Scientist: A tryptophan on a loop of Excisionase stands beside a helix that shows a phenylalanine and an arginine. I want to learn what a nanobody needs to hold that surface. The two chains are below, each numbered straight along the sequence shown.
Target, Excisionase: MTKIEMVSRYADLARQRSELFLQSGSGWNADIERREKAILGEMAALEAAIKLPVQEEQAIPEMLTIRKAAERTGLSYDCIRKLCLQKKITFVMVGTKYLVNFGKLVDFLNGQGANA
Starting nanobody: QVQLQESGGGSVQAGGSLTLSCAASGYTENIYLIGWFRQAPGKENEGVAAIDVDGGYKTYADSVKGRFTISRDNAKDTVYLRMNSLKPEDTAIYYCASNVYYPSEGRTKIYWGQGTQVTVSS

The predicted pose of the binder on its target:
Amino acid sequence: MTKIEMVSRYADLARQRSELFLQSGSGWNADIERREKAILGEMAALEAAIKLPVQEEQAIPEMLTIRKAAERTGLSYDCIRKLCLQKKITFVMVGTKYLVNFGKLVDFLNGQGANA
Amino acid sequence: QVQLQESGGGSVQAGGSLTLSCAASGYTENIYLIGWFRQAPGKENEGVAAIDVDGGYKTYADSVKGRFTISRDNAKDTVYLRMNSLKPEDTAIYYCASNVYYPSEGRTKIYWGQGTQVTVSS
């Protein structure tokens, strides 16, 4: 997820939180509280990720779909998917997509990680 | 630990305008939403408008869109509700409310002001 996409998602979550707040006039129930807690958690994670320096040791890693990672490395889609499922390389789920940490994939291919 | 003080209520003829103010004091650093609710006689409390303290995002009930504007003074903990084109059905006690998140408890608490009366006569 790009920094622009993270900021856009954060704004959408803030909108959802405000709508839940206005719905609470008739009563703050367990469903509203559960939904707000989930929203606050995701917003906090996005805020932390947005504030990471891009050009420092803490820069946001290049995250690619499996298909794009396959295109750039020459590996098959299934090979990369198996590496993710076996926890050999770092990935995250964003919505319905696997996003692969490309730097970690390259490290694995070069044998520089502890995975050997 | 948050105190909310409403002001600016009163009586006005239909088609008129009023601006409500809500001043927040006390432990205001953890407030993330401030908004307005209203309760007409014999009716349930309903949300009117809210503003996100950090991002300034504004949300309105459908019944007030285009007539009411919420805003915040960034230098102060004060939120305003500008109400234009008022109708008799806008008559209610208007309450300021705020959400505060307490990380140590993992929950949100809602604080309420005491209310200010708005009366719109036909």

Colleague: Everything I can tell you about structure or binding here is computed; nothing has been measured. The tryptophan is target Trp28, and its neighbours are target Phe21 and Arg17. In the starting model, CDR1 and CDR3 of the binder cover this area, while CDR2 lies along the helix near target Ala14 and Leu22. Target Glu36 adds a negative charge close by.

Scientist: Start in CDR2. Binder Asp52 forms a salt bridge with target Arg17, and Thr59 packs on target Glu19 and Leu22. Before I put p.Asp52Tyr with p.Thr59Asn on the order sheet, tell me: is the pair predicted to hurt binding to the target?

Colleague: No, it's predicted to be essentially neutral, so the template stays as it is. Tyr52 trades the salt bridge for a hydrogen bond to Arg17 and packs on target Ala14. Asn59 keeps Leu22, loses Glu19 and hydrogen-bonds to target Ser18. Elsewhere, binder Ala97 now packs on Phe21, but Tyr32 loses its hydrogen bond to Glu36. My inference is that these gains and losses roughly cancel.

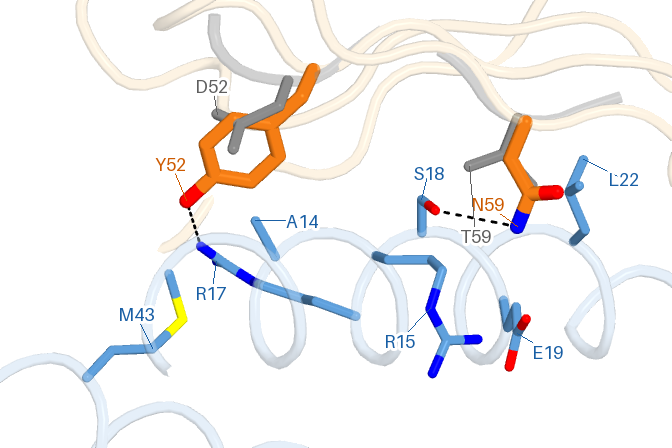
Close-up of p.Asp52Tyr and p.Thr59Asn, with the old side chains gray, the new ones orange and target residues, including Ala14, Arg17, Ser18 and Leu22, blue. Only one of the repeated predictions is pictured each time, with dashes for its possible hydrogen bonds; a bond that most other predictions lack is treated as absent in the text.

Scientist: Next, p.Tyr32Val, p.Gly35Ile and p.Tyr57Glu together. Tyr32 packs on Arg17 and hydrogen-bonds to Glu36, Gly35 only comes near Phe21, and Tyr57 packs on Ala14. Describe the predicted binding consequence of this variant.

Colleague: Decline, and a large one; the template is unchanged. The model finds no placement I would trust, so I can't describe new contacts. One plausible factor is Glu57, which puts a charge where the tyrosine lay against a nonpolar alanine, but the three mutations can't be separated.

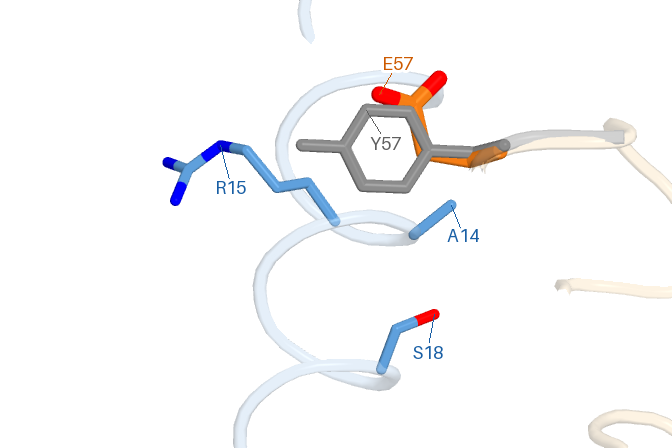
Close-up of p.Tyr57Glu, with the variant laid onto the template's pose, near target Ala14, Arg15 and Ser18.

Scientist: Take Tyr32 alone, then, with its packing on Arg17 and its hydrogen bond to Glu36. Would the binder be expected to bind better or worse after p.Tyr32Ser?

Colleague: Better, by prediction, and Ser32 joins the template. The serine hydrogen-bonds to Arg17. Binder Asn99 also gains a hydrogen bond to Arg17, and Ile110 now packs on Phe21, although Asp52 gives up its salt bridge. This is a single mutation, so the gain belongs to it. Probably the smaller polar side chain lets the neighbouring CDR3 residues fit the site better.

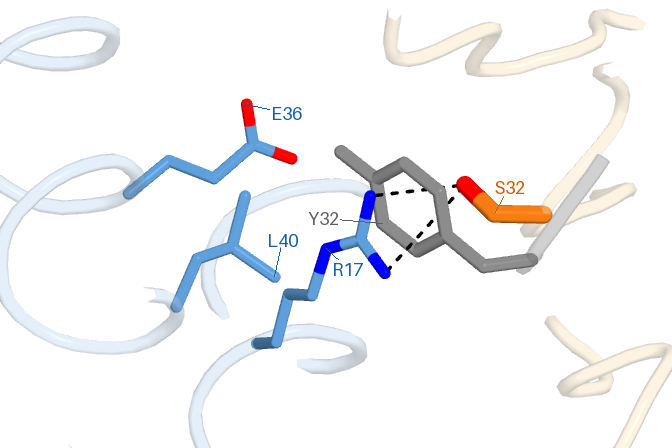
Close-up of p.Tyr32Ser near target Arg17, Glu36 and Leu40.

Scientist: Now p.Thr59Tyr, p.Ala97Tyr and p.Thr108Val. Thr59 packs on Ser18, Glu19 and Leu22; Ala97 sits near Phe21; Thr108, in CDR3, packs on Trp28 and Glu36 and hydrogen-bonds to Glu36. Before I put them on the order sheet, tell me: are they predicted to hurt binding to the target?

Colleague: Yes, predicted binding suffers badly, and the template stays. No reliable arrangement of the complex emerges, so the new contacts are unknown. Valine's side chain cannot hydrogen-bond to Glu36 as threonine's does, which may contribute. The two added tyrosines could matter as well.

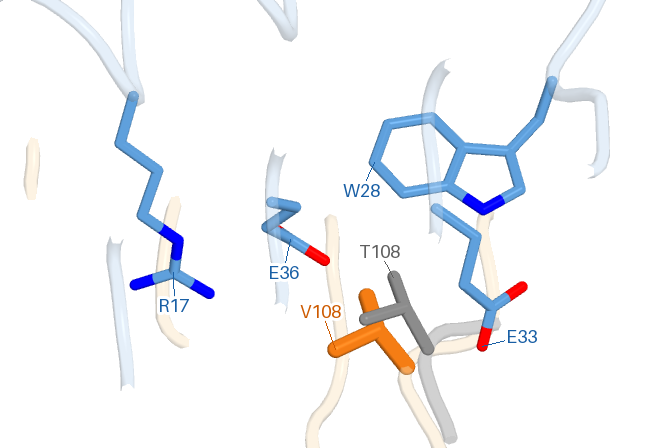
Close-up of p.Thr108Val, with the variant laid onto the template's pose, near target Arg17, Trp28, Glu33 and Glu36.

Scientist: Two glycines next: Gly35, close to Phe21, and Gly106 in CDR3, close to target Glu33 and Lys37. Neither makes firm contact. Describe the predicted binding consequence of the p.Gly35Gln and p.Gly106Phe variant.

Colleague: Decline, again a large one, with the template kept. The predicted complex is too uncertain to read contacts from. Both mutations put a large side chain where there was none, so crowding is a reasonable suspicion, though I can't say at which position.

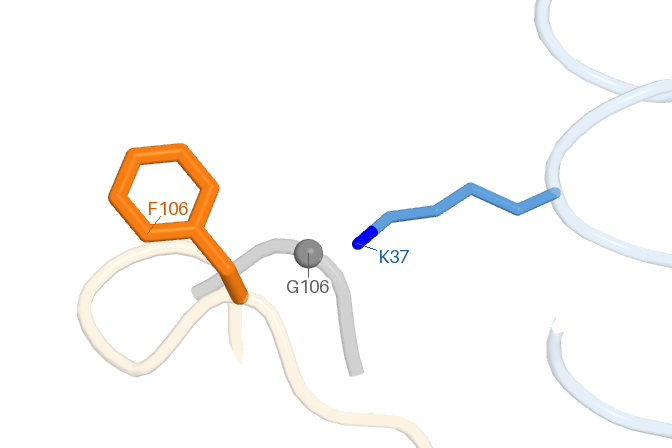
Close-up of p.Gly106Phe, with the variant laid onto the template's pose, near target Lys37.

Scientist: Ser32 hydrogen-bonds to Arg17, and Gly106 is still just near Glu33 and Lys37. Would the binder be expected to bind better or worse after p.Ser32Glu with p.Gly106Lys?

Colleague: Worse, apparently, in the predictions, though not as drastically as the variant before it. The template holds. Glu32 does form a salt bridge with Arg17, and Lys106 lies near Lys37. But the whole binder shifts: the backbone of its Asp54 hydrogen-bonds to target Tyr77, and Asp54 packs on target Lys97. The salt bridge should favour binding, so the contacts don't explain the drop; two lysines near each other may be part of it.

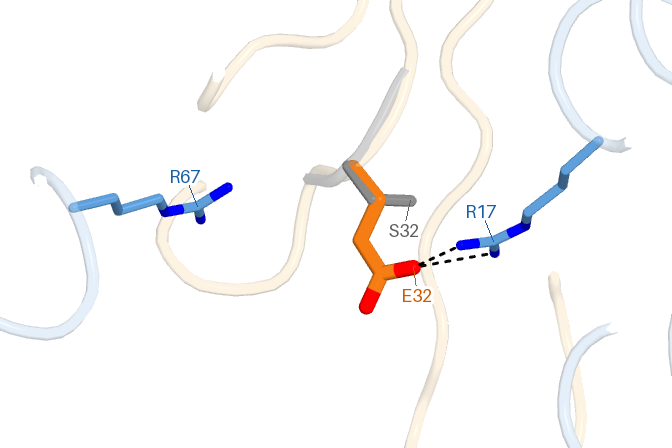
Close-up of p.Ser32Glu, with the old binder laid onto the new pose, near target Arg17 and Arg67.

Scientist: Consider p.Leu33Ala, p.Val53Leu and p.Asn99Leu. Leu33 packs on Arg17, Ser18 and Phe21. Val53 has no steady contact. Asn99 hydrogen-bonds to Arg17 and Glu36 and packs on Phe21. Before I put this variant on the order sheet, tell me: is it predicted to hurt binding to the target?

Colleague: Yes, predicted binding suffers heavily, so the template remains. There is no dependable pose to inspect. Alanine offers much less nonpolar surface to Phe21 than leucine does, which is a likely contributor. The variant doesn't isolate it from the other two mutations.

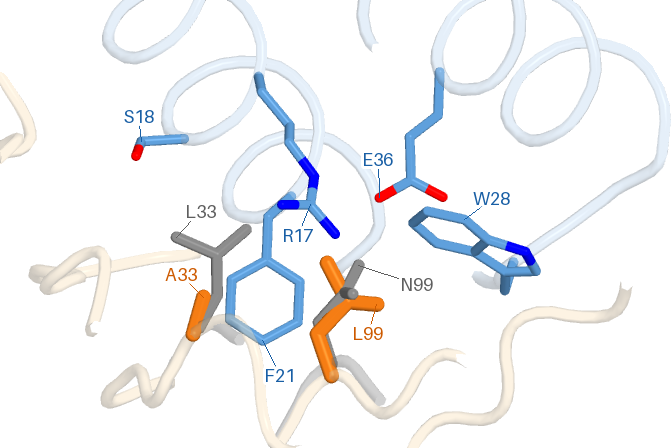
Close-up of p.Leu33Ala and p.Asn99Leu, with the variant laid onto the template's pose, near target Arg17, Ser18, Phe21, Trp28 and Glu36.

Scientist: What about charges in three places: p.Ser32Asp, p.Thr108Glu and p.Ile110Lys? Ser32 hydrogen-bonds to Arg17, Thr108 packs on Trp28 and Glu36 and hydrogen-bonds to Glu36, and Ile110 packs on Phe21 and Trp28. Describe the predicted binding consequence.

Colleague: Decline, and a steep one; the template is untouched. The model doesn't commit to a binding position. Glu108 would bring a negative charge towards Glu36, also negative, and that repulsion is a fair suspect. Which of the three does the most harm stays open.

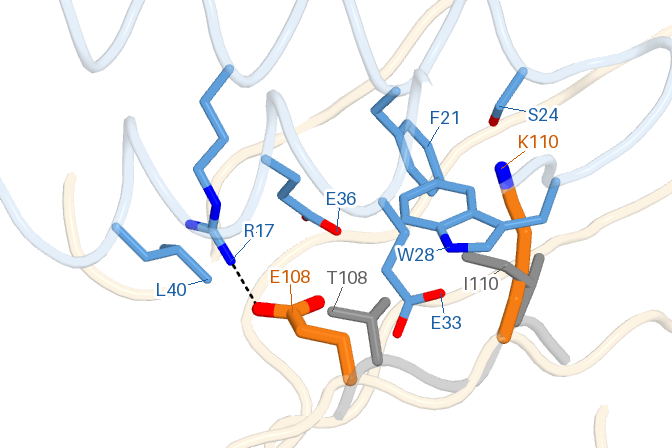
Close-up of p.Thr108Glu and p.Ile110Lys near target residues including Arg17, Phe21, Trp28 and Glu36.

Scientist: Ala50 in CDR2 packs on Leu22, and Ala97 is near Phe21. Would the binder be expected to bind better or worse after p.Ala50Asp with p.Ala97Trp?

Colleague: Worse, by a wide margin in the predictions, and the template carries on. Once more the complex can't be placed with confidence. Asp50 would set a charge against nonpolar Leu22, which probably costs binding, but the bulky Trp97 arrives at the same time.

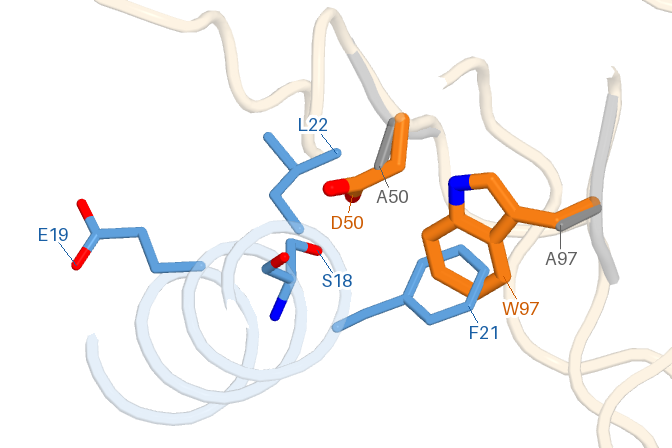
Close-up of p.Ala50Asp and p.Ala97Trp, with the variant laid onto the template's pose, near target Ser18, Glu19, Phe21 and Leu22.

Scientist: Back to Leu33, on Arg17, Ser18 and Phe21, now with Ser98, which merely approaches Phe21. Before I put p.Leu33Ile and p.Ser98Phe on the order sheet, tell me: are they predicted to hurt binding to the target?

Colleague: No, they are actually predicted to help, and both enter the template. Ile33 packs on the same three residues as leucine did, and Phe98 is still only near Phe21. The listed contacts therefore don't explain the gain, and I can't divide it between the two mutations.

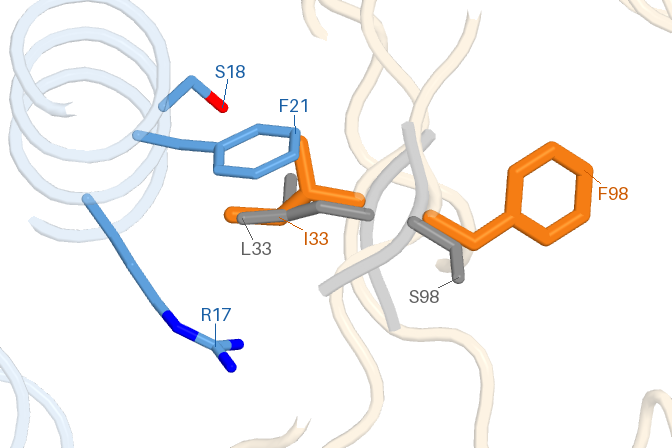
Close-up of p.Leu33Ile and p.Ser98Phe near target Arg17, Ser18 and Phe21.

Scientist: With those in place, take p.Gly35Val, p.Asp52His and p.Ile110Met. Gly35 is near Phe21, Asp52 now only approaches Ser18, and Ile110 packs on Phe21 and Trp28. Describe the predicted binding consequence.

Colleague: Decline, a large one, and the template is retained. The model gives no trustworthy pose. Methionine is still nonpolar, so its chemistry offers no obvious fault. Valine adds bulk at position 35, as isoleucine and glutamine did in earlier failures, so crowding there is my tentative reading.

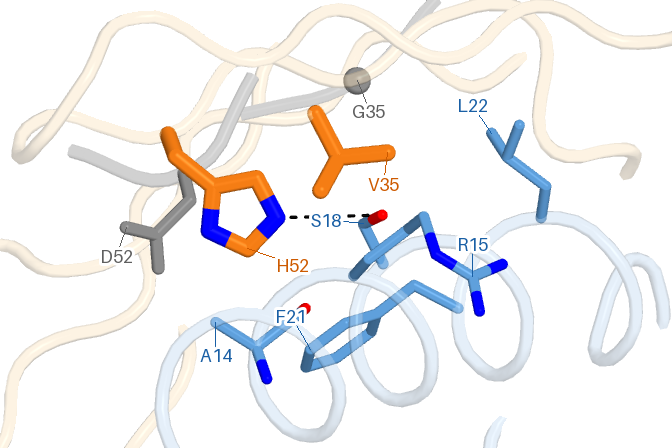
Close-up of p.Gly35Val and p.Asp52His near target Ala14, Arg15, Ser18, Phe21 and Leu22.

Scientist: Now p.Gly55Thr, p.Tyr57Ile and p.Asn99Leu. Gly55 touches nothing steadily, Tyr57 packs on target Ala11 and Ala14, and Asn99 hydrogen-bonds to Arg17 and Glu36 while packing on Phe21. Would the binder be expected to bind better or worse with all three?

Colleague: Better, in the predictions, and all three go into the template. Thr55 packs on target Tyr10. Ile57 keeps Ala11 but not Ala14. Leu99 gives up both hydrogen bonds, keeps Phe21 and adds Trp28. Around them, the side chain of Asn45 hydrogen-bonds to the backbone of target Gly25 and Ala97 packs on Phe21, while Thr59 loses Glu19. Nonpolar leucine probably suits the two aromatics, though the gain is shared by three mutations.

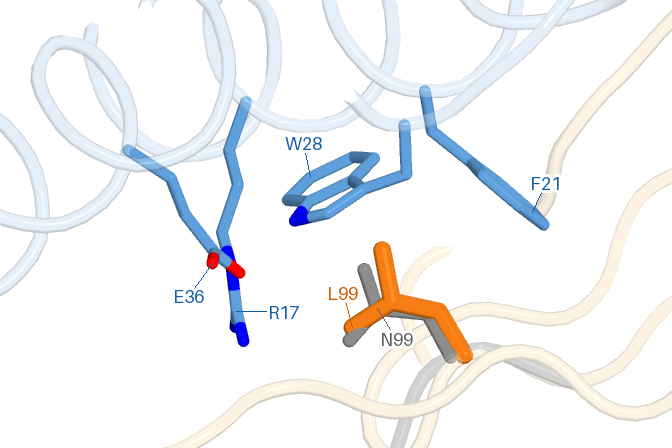
Close-up of p.Asn99Leu near target Arg17, Phe21, Trp28 and Glu36.

Scientist: Ser104 in CDR3 has no steady contact with the target. Before I put p.Ser104Arg on the order sheet, tell me: is it predicted to hurt binding to the target?

Colleague: No, it's predicted to be about neutral, and the template keeps its serine. Arg104 makes no steady contact either. That fits a position that faces away from the interaction.

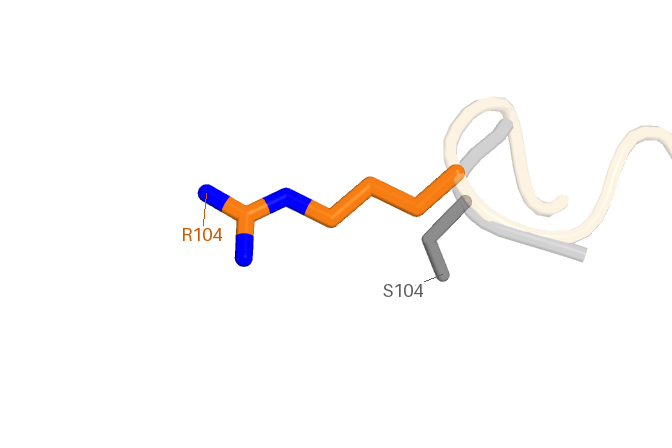
Close-up of p.Ser104Arg, with no target residue close enough to be drawn.

Scientist: Then p.Thr59Met, p.Thr108Arg and p.Ile110Pro. Thr59 packs on Ser18 and Leu22, Thr108 packs on Trp28 and Glu36 with its hydrogen bond to Glu36, and Ile110 packs on Phe21 and Trp28. Describe the predicted binding consequence.

Colleague: Decline, and a severe one, so the template stands. Met59 packs on target Arg15, Ser18 and Glu19. Arg108 packs on Leu40, and its backbone hydrogen-bonds to Trp28, but its charge comes close to Arg17. Pro110 keeps only Trp28. Asp52 regains its salt bridge with Arg17, and Trp112 packs on Gly25 and target Ser26. Against that, Asn45 loses Gly25 entirely and Ile33 loses Ser18. Repulsion between the two arginines is a likely part of the cost.

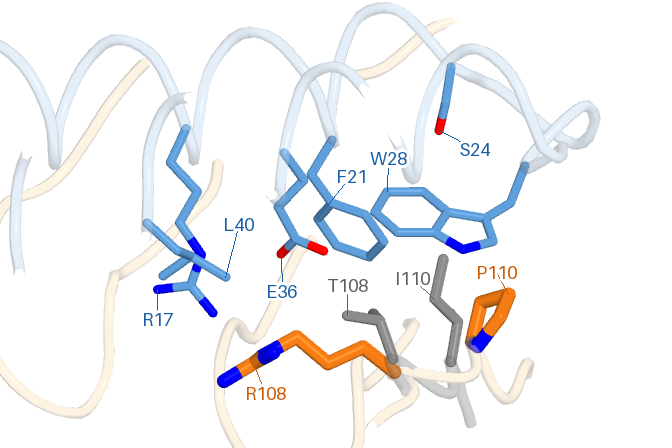
Close-up of p.Thr108Arg and p.Ile110Pro near target residues including Arg17, Phe21, Trp28, Glu36 and Leu40.

Scientist: A gentler pair: Lys58, which has no steady contact, and Ile110, on Phe21 and Trp28. Would the binder be expected to bind better or worse after p.Lys58Thr with p.Ile110Val?

Colleague: Neither; the predictions put it level with the template, which doesn't change. Thr58 still touches nothing steadily, and Val110 keeps both aromatics. The backbone of Thr108 gains a hydrogen bond to Glu33, while Asn45 loses its hydrogen bond to Gly25 and Ala97 its packing on Phe21. Valine is probably nonpolar enough to stand in for isoleucine.

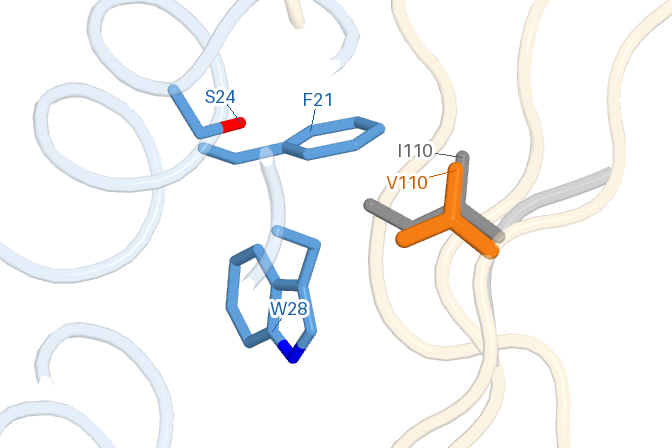
Close-up of p.Ile110Val near target Phe21, Ser24 and Trp28.

Scientist: Ile33 packs on Arg17, Ser18 and Phe21. Before I put p.Ile33Glu on the order sheet, tell me: is it predicted to hurt binding to the target?

Colleague: Yes, predicted binding suffers greatly, and this time one mutation is responsible. The template keeps isoleucine. Glu33 hydrogen-bonds to Ser18 and still packs on Ser18 and Phe21, but no longer on Arg17. Ala50 gains Phe21, and Asn45 loses its hydrogen bond to Gly25. A charged side chain against Phe21 is the likely problem.

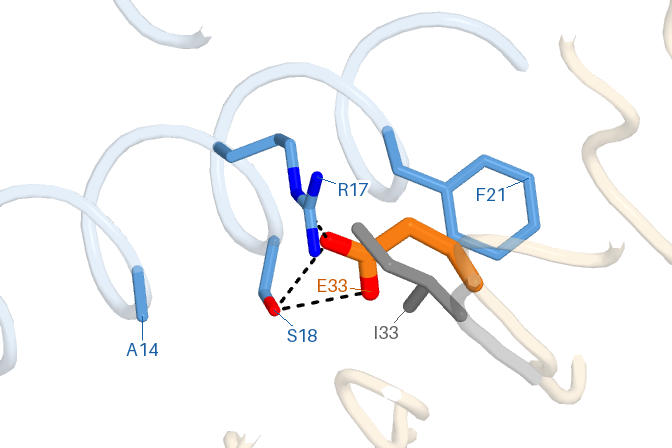
Close-up of p.Ile33Glu near target Ala14, Arg17, Ser18 and Phe21.

Scientist: Two small changes in CDR1: p.Ser32Thr and p.Gly35Ser. Ser32 hydrogen-bonds to Arg17, and Gly35 is near Phe21. Describe the predicted binding consequence.

Colleague: Decline, surprisingly large for such modest mutations; the template stays put. Thr32 is near Arg17 without the hydrogen bond, and Ser35 packs on Phe21. Ile33 loses Ser18, and Ala97 loses Phe21. The missing hydrogen bond may account for some of it, but the added side chain at 35 is an equal suspect.

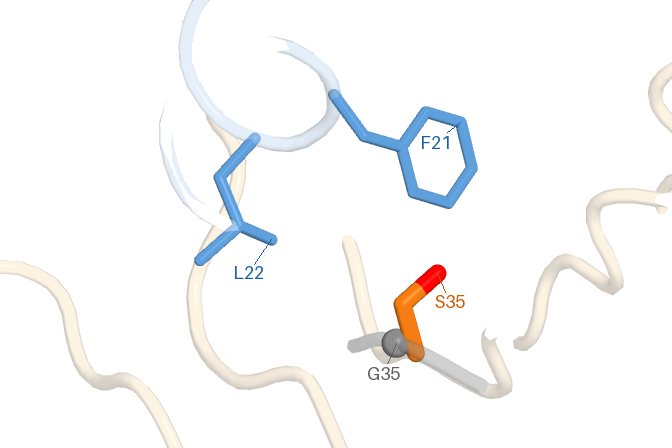
Close-up of p.Gly35Ser near target Phe21 and Leu22.

Scientist: Now p.Ala50Ser, p.Leu99Lys and p.Ile110Val. Ala50 packs on Leu22, while Leu99 and Ile110 both pack on Phe21 and Trp28. Would the binder be expected to bind better or worse?

Colleague: Much worse, by prediction, and the template is kept. The pose is too unsure to give contacts. Val110 was tolerated beside Thr58, so I suspect the other two more, particularly Lys99, which swaps a nonpolar side chain for a charged one.

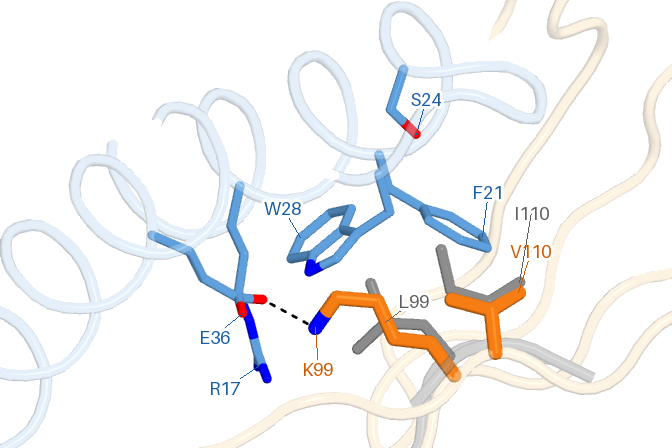
Close-up of p.Leu99Lys and p.Ile110Val near target Arg17, Phe21, Ser24, Trp28 and Glu36.

Scientist: Thr108 by itself, then. It packs on Trp28 and Glu36 and hydrogen-bonds to Glu36. Before I put p.Thr108Ala on the order sheet, tell me: is it predicted to hurt binding to the target?

Colleague: Yes, predicted binding suffers severely, and the template retains threonine. Ala108 still packs on Trp28 but loses Glu36 altogether, and Ile33 loses Ser18. Since nothing else is mutated, the loss belongs to this position. Alanine's side chain can't hydrogen-bond, which is the likeliest reason.

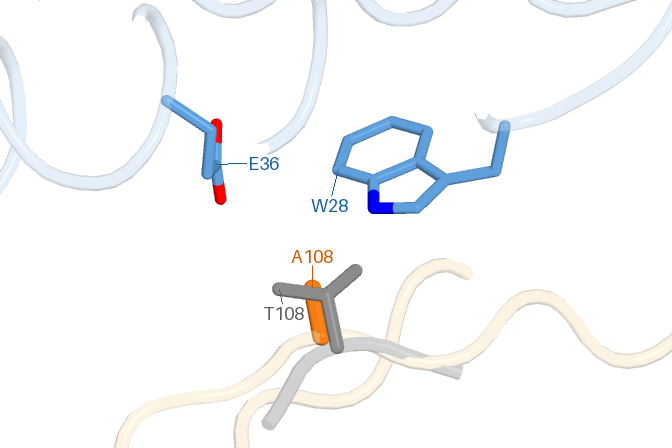
Close-up of p.Thr108Ala near target Trp28 and Glu36.

Scientist: So which design comes out on top, and what does it carry?

Colleague: The template as it stands after p.Gly55Thr, p.Tyr57Ile and p.Asn99Leu, which also carries Ser32, Ile33 and Phe98. It is predicted to bind far better than the starting nanobody, with moderate confidence in its modelled interface.
Best design: QVQLQESGGGSVQAGGSLTLSCAASGYTENISIIGWFRQAPGKENEGVAAIDVDTGIKTYADSVKGRFTISRDNAKDTVYLRMNSLKPEDTAIYYCAFLVYYPSEGRTKIYWGQGTQVTVSS

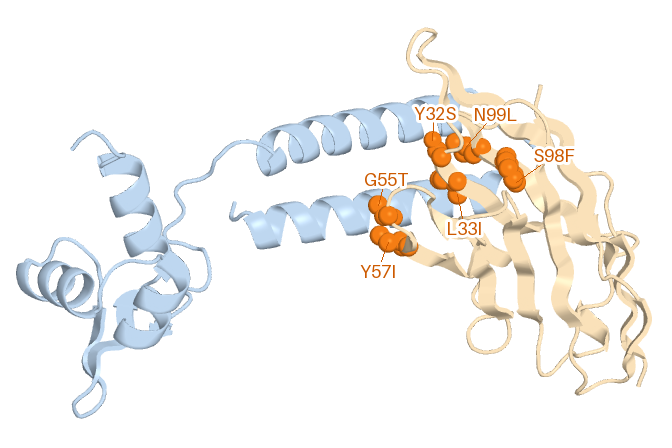
The whole final complex, with the target pale blue, the binder pale orange and the side chains that differ from the start shown as orange spheres.

Scientist: What does this target want from a binder?

Colleague: The predictions favor a nonpolar centre with a few well-placed polar contacts. Against Phe21, position 33 wants leucine or isoleucine; glutamate alone is very costly there. Positions 99 and 110 face Phe21 and Trp28 and seem to want nonpolar side chains: leucine at 99, isoleucine or valine at 110. Lysine appears at each only in failed combinations.

At the polar edge, Thr108 should stay, because alanine alone loses Glu36 and much of the predicted binding. Serine at 32 suits Arg17 better than tyrosine does, and a salt bridge there is no guarantee of improvement. In CDR2, Thr55 and Ile57 work alongside Leu99 near Tyr10 and Ala11, though their separate shares are unknown.

As for what to avoid, keep Gly35: all four replacements sit in variants that do far worse, though never alone. Keep Ala50 beside Leu22 with similar caution. Positions 58 and 104 make no steady contact, and the changes tried there look neutral, so they offer little to gain.